# Shaping an antibody around a loop phenylalanine

A phenylalanine sits in a short loop of our target, a GIY-YIG domain-containing protein from a marine sediment metagenome. The binder, an antibody Fv, approaches this aromatic ring with both its heavy and light chains.

Target sequence: MREKTFKNSPKGRSELPSRAGEYILLGKFGNEVYKGRTDNFRRKIKEHHYDKSKIFSYIKIKYGKEYNNDN

Starting antibody: VH: EVQLVESGAEVKKPGASVKVSCKASGYISTDSVTTWVRQAPGQGLEWMGWIDPEDGETNYAQRLQGRVTMTTDTSTSTAYMELRSLRSDDTAVYYCARIDMELLFLTGEWYEPWGQGTLVTVSS VL: DIQMTQSPSSLSASVGDRVTITCRASQSIGKDLNWYQQKPGKAPKLLISAASNLQSGVPSRFSGSGSGTDFTLTISSLQPDDFATYYCQQIYNDGATFGQGTKLEIK

In silico complex, binder last:
């Protein structure tokens, strides 16, 4: 399992991997806003960014082989 | 080890503007958010707003909307807060503080150096 | 804006006392609360982040607890250096409002 944090900016969103795993949306000061799972970080985070129902500044992702199977 | 040094005290008349600077001496990441907080004599802390230097994003306290502008100069590691249309109740010590977000995400350490404060006196 | 209400506004205590200061948020903020200490003429000093995370260099007699709307700062055995004003701050949303402060004075 790997863990990495990205900024919610056009550059940061474009650097998100198109991989499966868990993610945490974080506010400006690193506070947790929302937690979820997805089969594609890049797509899901883009959806959240444009949804406007959540205000977040960073995205922490957790991914690895344990997340690659939709069992 | 980061020190934030603010510009010197200022005396202003009502209606004028003031611009306080906050310069970091030492390394702090470009993800470091600068927060401005003021404290009127004998009073508590009042959050004024923050600026993110990476994209220039700002968020200002509602009471100060329209009167405050925060900017940065990343080449000199300096943040600025300008308050316009000064009133006597703007007399306060103005603090800057920075949160190193890169350090927080890499290590979990919340590192928040503060400036020494800038006294701004507004008197008629 | 989220309103932060501290209690008490001031208190007198003796060296060695256990001191408790509370902070209440107008809505749930999870654990997104900082505690600061401020002495006259000085900038605030961060003591605790995320409701309970003690900052480096802060004595272990300081502790924080709570989540949601009710938060507590505790000094287990008051020392002379602890006489100061204490502030809570919410960092739940992008506005980072402070409580009104609690002045801790020597009895």
């Amino acid at each position: 399992m790997r863990e990495k944090t990205f900024k919610n900016s056009p550059k940061g969103r474009s650097e998100l991997p198109s991989r499966a795993g868990e993610y945490i949306l974080l506010g400006k000061f690193g506070n947790e806003v929302y937690k979820g799972r997805t089969d594609n970080f890049r797509r899901k985070i883009k959806e959240h960014h444009y949804d406007k129902s959540k205000i977040f500044s960073y995205i922490k992702i957790k991914y690895g082989k344990e997340y690659n199977n939709d069992n | 080890e980061v020190q934030l040094v603010e510009s010197g005290a200022e005396v202003k008349k009502p209606g004028a503007s003031v611009k306080v600077s906050c310069k970091a001496s030492g390394y702090i990441s470009t993800d470091s958010v600068t927060t401005w907080v003021r404290q009127a004599p004998g009073q508590g802390l009042e959050w004024m707003g923050w600026i993110d230097p990476e994209d220039g994003e700002t968020n200002y306290a509602q009471r100060l909307q329209g009167r405050v502008t925060m900017t940065t100069d990343t080449s000199t590691s300096t943040a600025y807060m300008e308050l316009r249309s000064l009133r006597s109740d703007d007399t306060a010590v103005y603090y800057c503080a920075r949160i190193d977000m890169e350090l927080l995400f890499l290590t979990g350490e919340w590192y928040e150096p503060w400036g020494q404060g800038t006294l701004v006196t507004v008197s008629s | 804006d989220i309103q932060m209400t501290q209690s008490p506004s001031s208190l007198s205590a003796s060296v060695g006392d256990r001191v408790t200061i509370t902070c209440r948020a107008s809505q749930s903020i999870g654990k997104d609360l900082n505690w600061y200490q401020q002495k006259p003429g000085k900038a605030p000093k961060l003591l605790i982040s995320a409701a309970s995370n003690l900052q480096s260099g802060v004595p272990s007699r300081f502790s924080g607890s709570g989540s949601g709307t009710d938060f507590t700062l505790t000094i287990s055995s008051l020392q002379p250096d602890d006489f100061a004003t204490y502030y809570c701050q919410q960092i739940y949303n992008d506005g980072a409002t402070f409580g009104q402060g609690t002045k801790l004075e020597i009895k």

All structures and binding effects here are computed, not measured. Residues are numbered sequentially along each chain, without an antibody numbering scheme.

That phenylalanine, target Phe29, initially lies against heavy Val33, Trp50, Met101 and Trp110 and light Ile91. Nearby, target Lys7 and Lys28 form salt bridges with acidic residues in the CDR-H2 loop. Each variant is compared with the parent sequence, meaning the best design so far.

## 1. Heavy Met101Val + heavy Leu104Gly + light Asp94Arg

This combination appears detrimental to predicted binding. In the parent, heavy Met101 touches target Phe29 and Tyr58, heavy Leu104 grazes Phe29, and light Asp94 brushes Lys28 and Phe29. The variant cannot be placed reliably on the target. Shrinking the CDR-H3 side chains may remove useful nonpolar surface, and arginine may repel Lys28, but these effects cannot be separated.

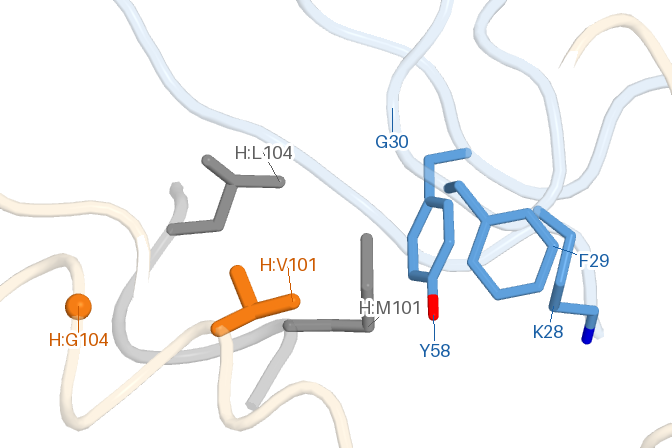
Heavy Met101Val + Leu104Gly laid onto the parent's pose, with old side chains in gray, new in orange, and target Lys28, Phe29, Gly30 and Tyr58 in blue. Each close-up shows one of several predicted models, with close polar atoms joined by dashes; the text goes by what most predictions agree on, which may be fewer bonds.

## 2. Heavy Leu104Pro + heavy Phe105Trp + light Asp32Leu

When these mutations enter the parent sequence, modelled binding is weakened. Heavy Phe105 originally rests against target Thr5, Leu26, Gly30 and Tyr58, while light Asp32 meets target Asn31. No dependable binding geometry emerges afterward. Proline could distort CDR-H3, tryptophan could crowd its patch, or leucine could be a poor partner for the polar asparagine.

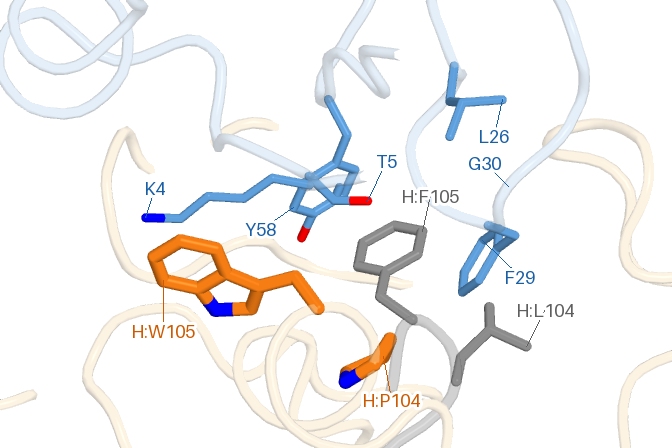
Heavy Leu104Pro + Phe105Trp with target Thr5, Leu26, Phe29 and Tyr58.

## 3. Heavy Asp52Glu

Introduced alone, heavy Asp52Glu is predicted to impair binding. The aspartate in CDR-H2 bridges target Lys7 and Lys28, whereas the variant's placement is uncertain. Glutamate keeps the charge but adds a methylene group, which suggests that the acid's reach matters here.

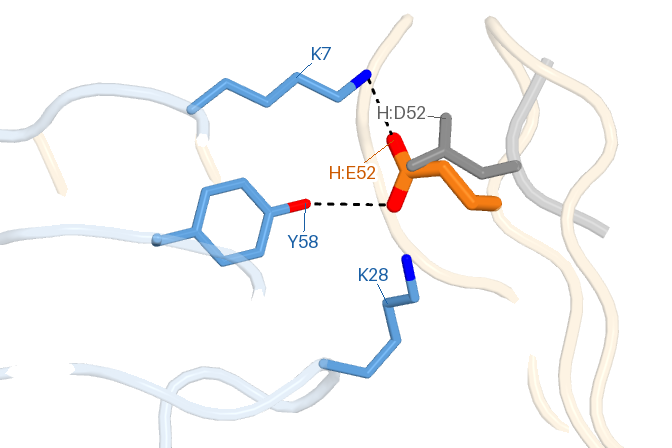
Heavy Asp52Glu with target Lys7, Lys28 and Tyr58.

## 4. Heavy Asp52Glu + Phe105Trp + Trp110Met

Given these mutations, the antibody is expected to bind worse. They alter the partner of the target's lysines, the ring beside target Tyr58 and a contact with target Phe29, leaving no trustworthy arrangement to inspect. Asp52Glu is already unfavorable alone, so the other two cannot be judged.

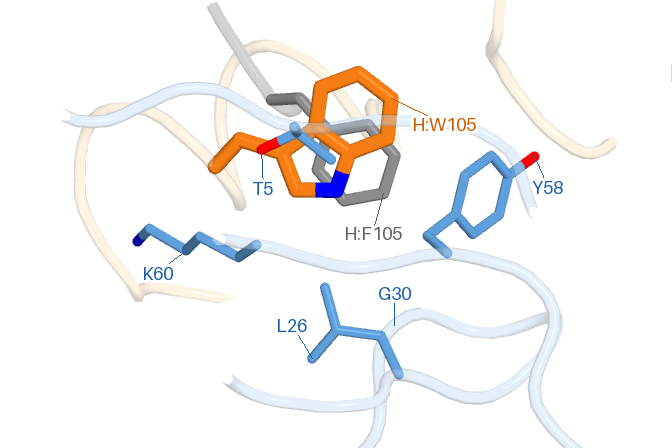
Heavy Phe105Trp with target Thr5, Leu26, Gly30, Tyr58 and Lys60.

## 5. Heavy Val33Ile + heavy Glu54Asp + light Asp32Ser

Predicted affinity for this trio is greatly improved. Heavy Ile33 in CDR-H1 keeps valine's contacts with target Lys28 and Phe29 while adding bulk. Heavy Asp54 retains the salt bridge to target Lys7, though it no longer leans against that residue. Light Ser32 in CDR-L1 stays beside target Asn31 and now hydrogen-bonds to it, as suits a small hydroxyl facing an amide.

Elsewhere, light Ile91 gains a backbone hydrogen bond to Asn31, and light Tyr92 reaches target Val33. No single mutation can take the credit, and all three carry forward.

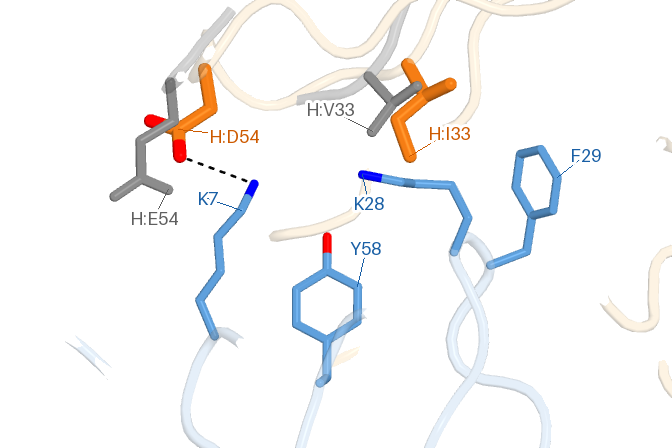
Heavy Val33Ile + Glu54Asp with target Lys7, Lys28, Phe29 and Tyr58.

## 6. Heavy Met101Leu

With heavy Met101Leu, computed affinity stays about where it was. Leucine touches target Phe29 and Tyr58 just as methionine does, so either medium-sized hydrophobic residue seems to serve between these rings. The parent keeps methionine.

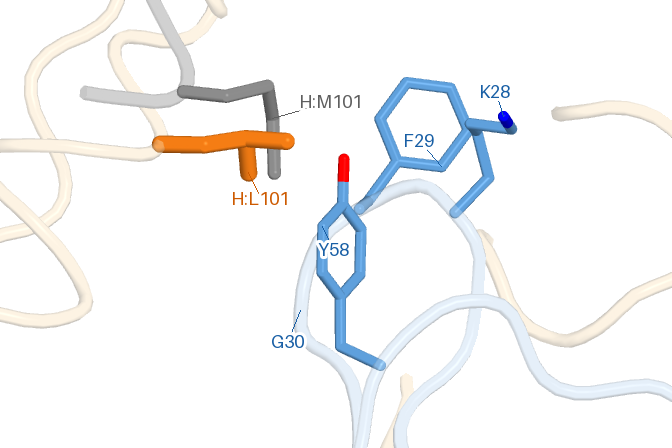
Heavy Met101Leu with target Lys28, Phe29, Gly30 and Tyr58.

## 7. Heavy Trp110Arg

Heavy Trp110Arg appears beneficial to predicted binding. Where this CDR-H3 tryptophan lies against target Phe29, arginine hydrogen-bonds to that residue's backbone. A long, flexible donor may suit the loop's polar edge better than a bulky ring does. Heavy Phe105 loses contact with target Gly30, and light Tyr92 loses its backbone hydrogen bond to target Asn31. Even so, Arg110 joins the parent sequence.

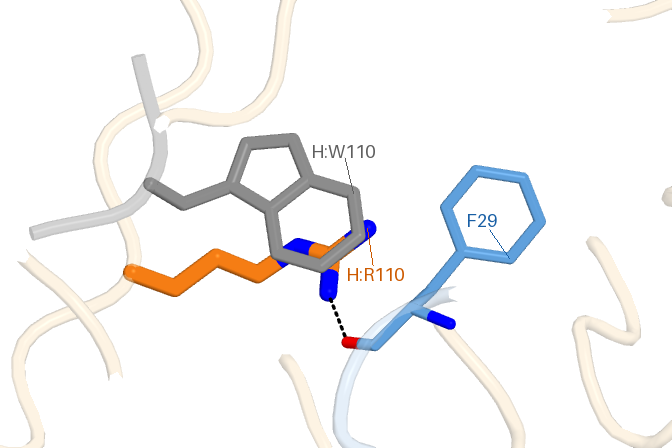
Heavy Trp110Arg with target Phe29.

## 8. Heavy Met101Leu alongside Arg110

When heavy Met101Leu is introduced into the updated parent, modelled binding is essentially unchanged. Contacts with target Phe29 and Tyr58 persist, and heavy Leu104 now meets target Gly30 without evident benefit. Methionine stays.

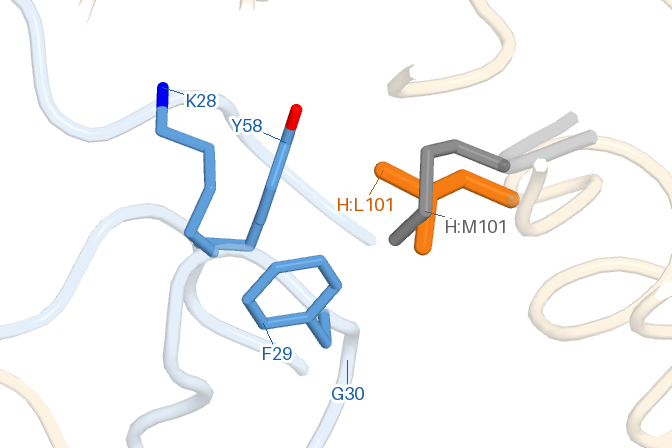
Heavy Met101Leu beside target Lys28, Phe29, Gly30 and Tyr58.

## 9. Light Ile91Thr

In this antibody, light Ile91Thr is predicted to impair binding severely. The CDR-L3 isoleucine nestles against target Phe29 and Asn31. Threonine preserves the Phe29 contact and the backbone hydrogen bond to Asn31, but loses the close fit against that asparagine.

The salt bridge from heavy Asp55 to target Lys7 also disappears, as does the contact between light Tyr92 and target Val33. Isoleucine's larger nonpolar surface may help seat the whole interface, and the parent retains it.

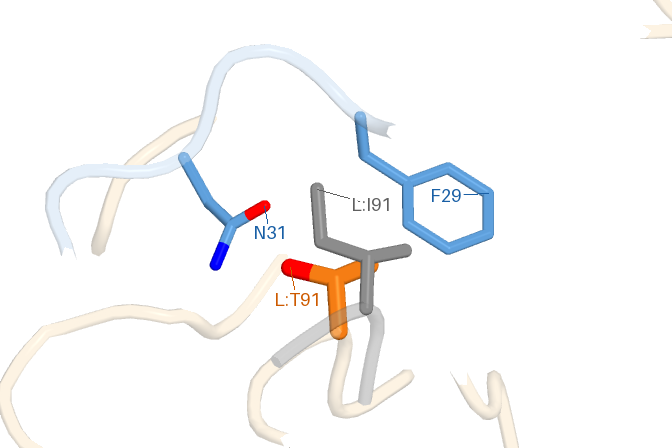
Light Ile91Thr with target Phe29 and Asn31.

## 10. Heavy Ile33Leu

Given heavy Ile33Leu, the antibody is expected to bind better. Both isomers touch target Lys28 and Phe29, so the visible differences lie elsewhere. Light Asp94 gains a hydrogen bond to the Lys28 backbone and settles against target Lys28 and Ile55, while heavy Met101 leaves Phe29. Moving the side chain's branch point may let the target loop sit more comfortably, although the contacts do not establish the cause. Leu33 carries forward.

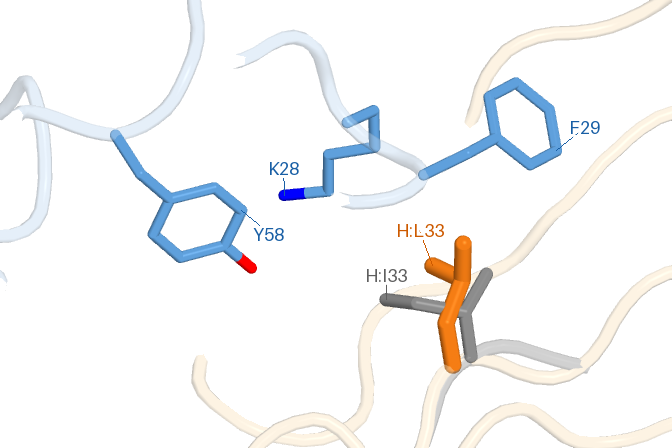
Heavy Ile33Leu with target Lys28, Phe29 and Tyr58.

## 11. Heavy Met101Leu alongside Leu33

Predicted affinity for heavy Met101Leu is effectively unaltered. Methionine now touches only target Tyr58, and leucine does the same, again suggesting that they are interchangeable here. The parent sequence stands.

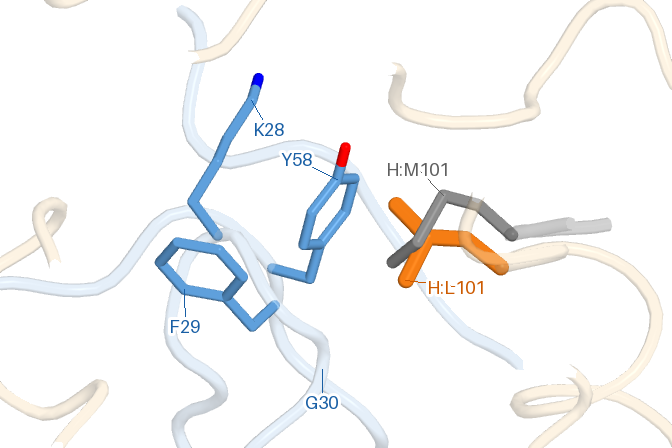
Heavy Met101Leu near target Lys28, Phe29, Gly30 and Tyr58.

## 12. Heavy Arg110Trp

With heavy Arg110Trp, computed affinity falls. The reversal trades the hydrogen bond to target Phe29's backbone for ring packing. Heavy Thr35 and Met101 also gain contact with Phe29, and heavy Phe105 with target Gly30. However, light Ser32 and Asp94 lose hydrogen bonds to the backbones of target Glu32 and Lys28, respectively, and Asp94 stops resting against Lys28. The added packing apparently cannot replace the polar interactions, so arginine stays.

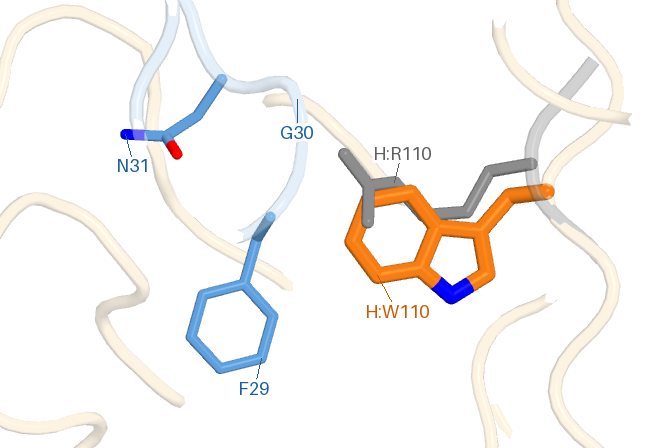
Heavy Arg110Trp with target Phe29, Gly30 and Asn31.

## 13. Heavy Ile99Leu

Heavy Ile99Leu appears inconsequential for predicted binding. Either side chain at this CDR-H3 position touches target Phe29, and light Ala96 now joins in. Light Asp94 loses its contacts with target Lys28 and Ile55, so these may be dispensable or offset by the new packing. The mutation is not kept.

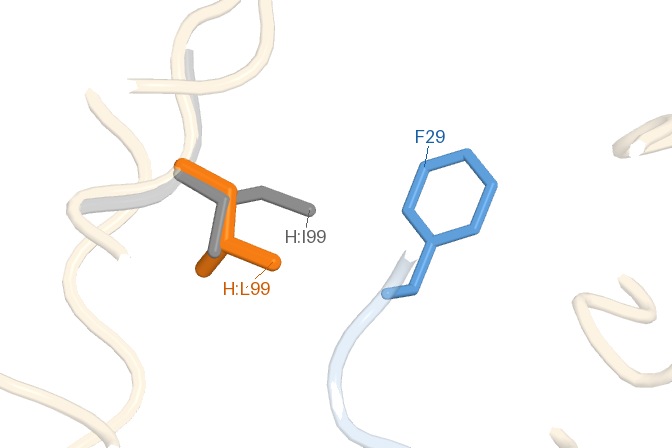
Heavy Ile99Leu with target Phe29.

## 14. Heavy Asp31Leu + heavy Ile99Leu + light Asn53Arg

When this set enters the parent sequence, modelled binding is left much the same. Heavy position 31 in CDR-H1 and light position 53 in CDR-L2 make no lasting target contact before or after, and heavy Leu99 still meets target Phe29. Light Ser32 and Asp94 lose their hydrogen bonds to the target backbone at little apparent cost, hinting that arginine's own bond matters more in variant 12. None of the three is adopted.

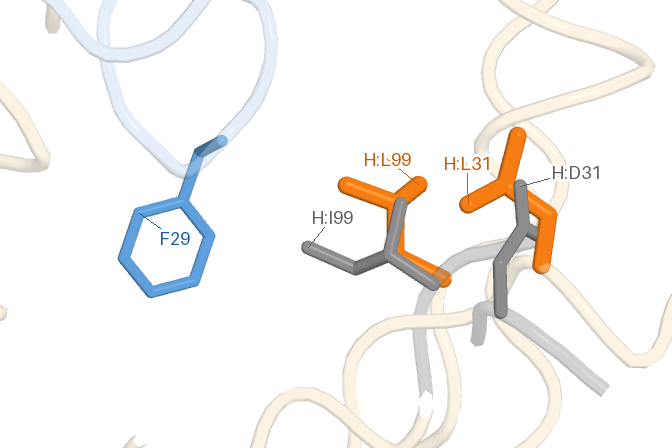
Heavy Asp31Leu + Ile99Leu with target Phe29.

## 15. Heavy Asp31Leu

On its own, heavy Asp31Leu has no appreciable effect on predicted binding. Neither side chain engages the target consistently, which probably explains the tolerance. Other contacts shuffle: heavy Met101 moves from target Tyr58 to Phe29, heavy Phe105 gains a backbone hydrogen bond to target Lys60, and light Asp94 loses a hydrogen bond to target Ser57. The parent keeps aspartate.

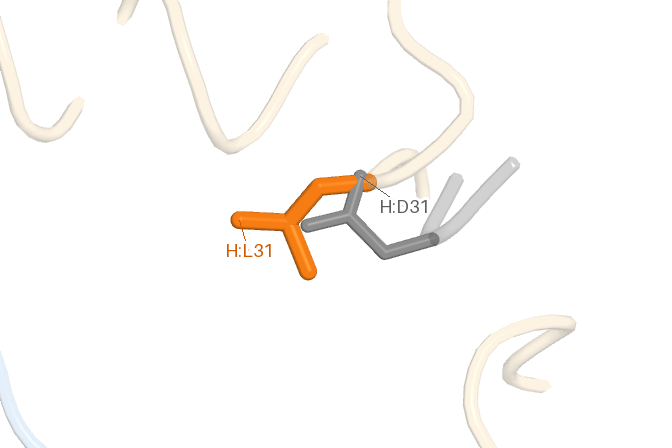
Heavy Asp31Leu, with no target residue close enough to draw.

## What this target wants from a binder

The best design is variant 10, predicted to bind far better than the starting antibody and with a confidently modelled interface. It carries heavy Val33Leu + Glu54Asp + Trp110Arg and light Asp32Ser.

Final sequence: VH: EVQLVESGAEVKKPGASVKVSCKASGYISTDSLTTWVRQAPGQGLEWMGWIDPDDGETNYAQRLQGRVTMTTDTSTSTAYMELRSLRSDDTAVYYCARIDMELLFLTGERYEPWGQGTLVTVSS VL: DIQMTQSPSSLSASVGDRVTITCRASQSIGKSLNWYQQKPGKAPKLLISAASNLQSGVPSRFSGSGSGTDFTLTISSLQPDDFATYYCQQIYNDGATFGQGTKLEIK

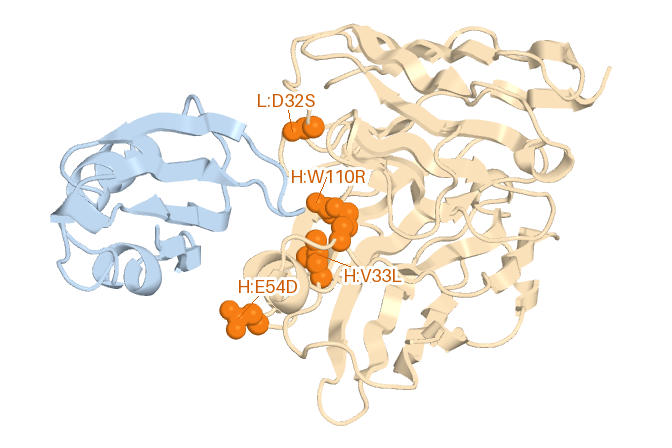
The final complex, with the target in pale blue, the antibody in pale orange and side chains that differ from the start as orange spheres.

The predictions favor hydrophobic side chains around target Phe29, particularly light Ile91 and leucine over isoleucine at heavy 33. Heavy Trp50 also lines this site, and heavy Phe105 covers target Thr5, Leu26 and Tyr58, though neither is tested alone. Heavy 99 and 101 accept leucine without gain.

Around that core, they favor polar partners: heavy Arg110 for the Phe29 backbone, and heavy Asp52, Asp54, Asp55 and Glu57 for target Lys7 and Lys28. Light Ser32 offers target Asn31 a small hydrogen-bonding partner, although its benefit, like that of Asp54, is seen only in combination.

They argue against lengthening heavy Asp52, making light Ile91 smaller and more polar, restoring tryptophan at heavy 110 or, more tentatively, changing several CDR-H3 residues at once.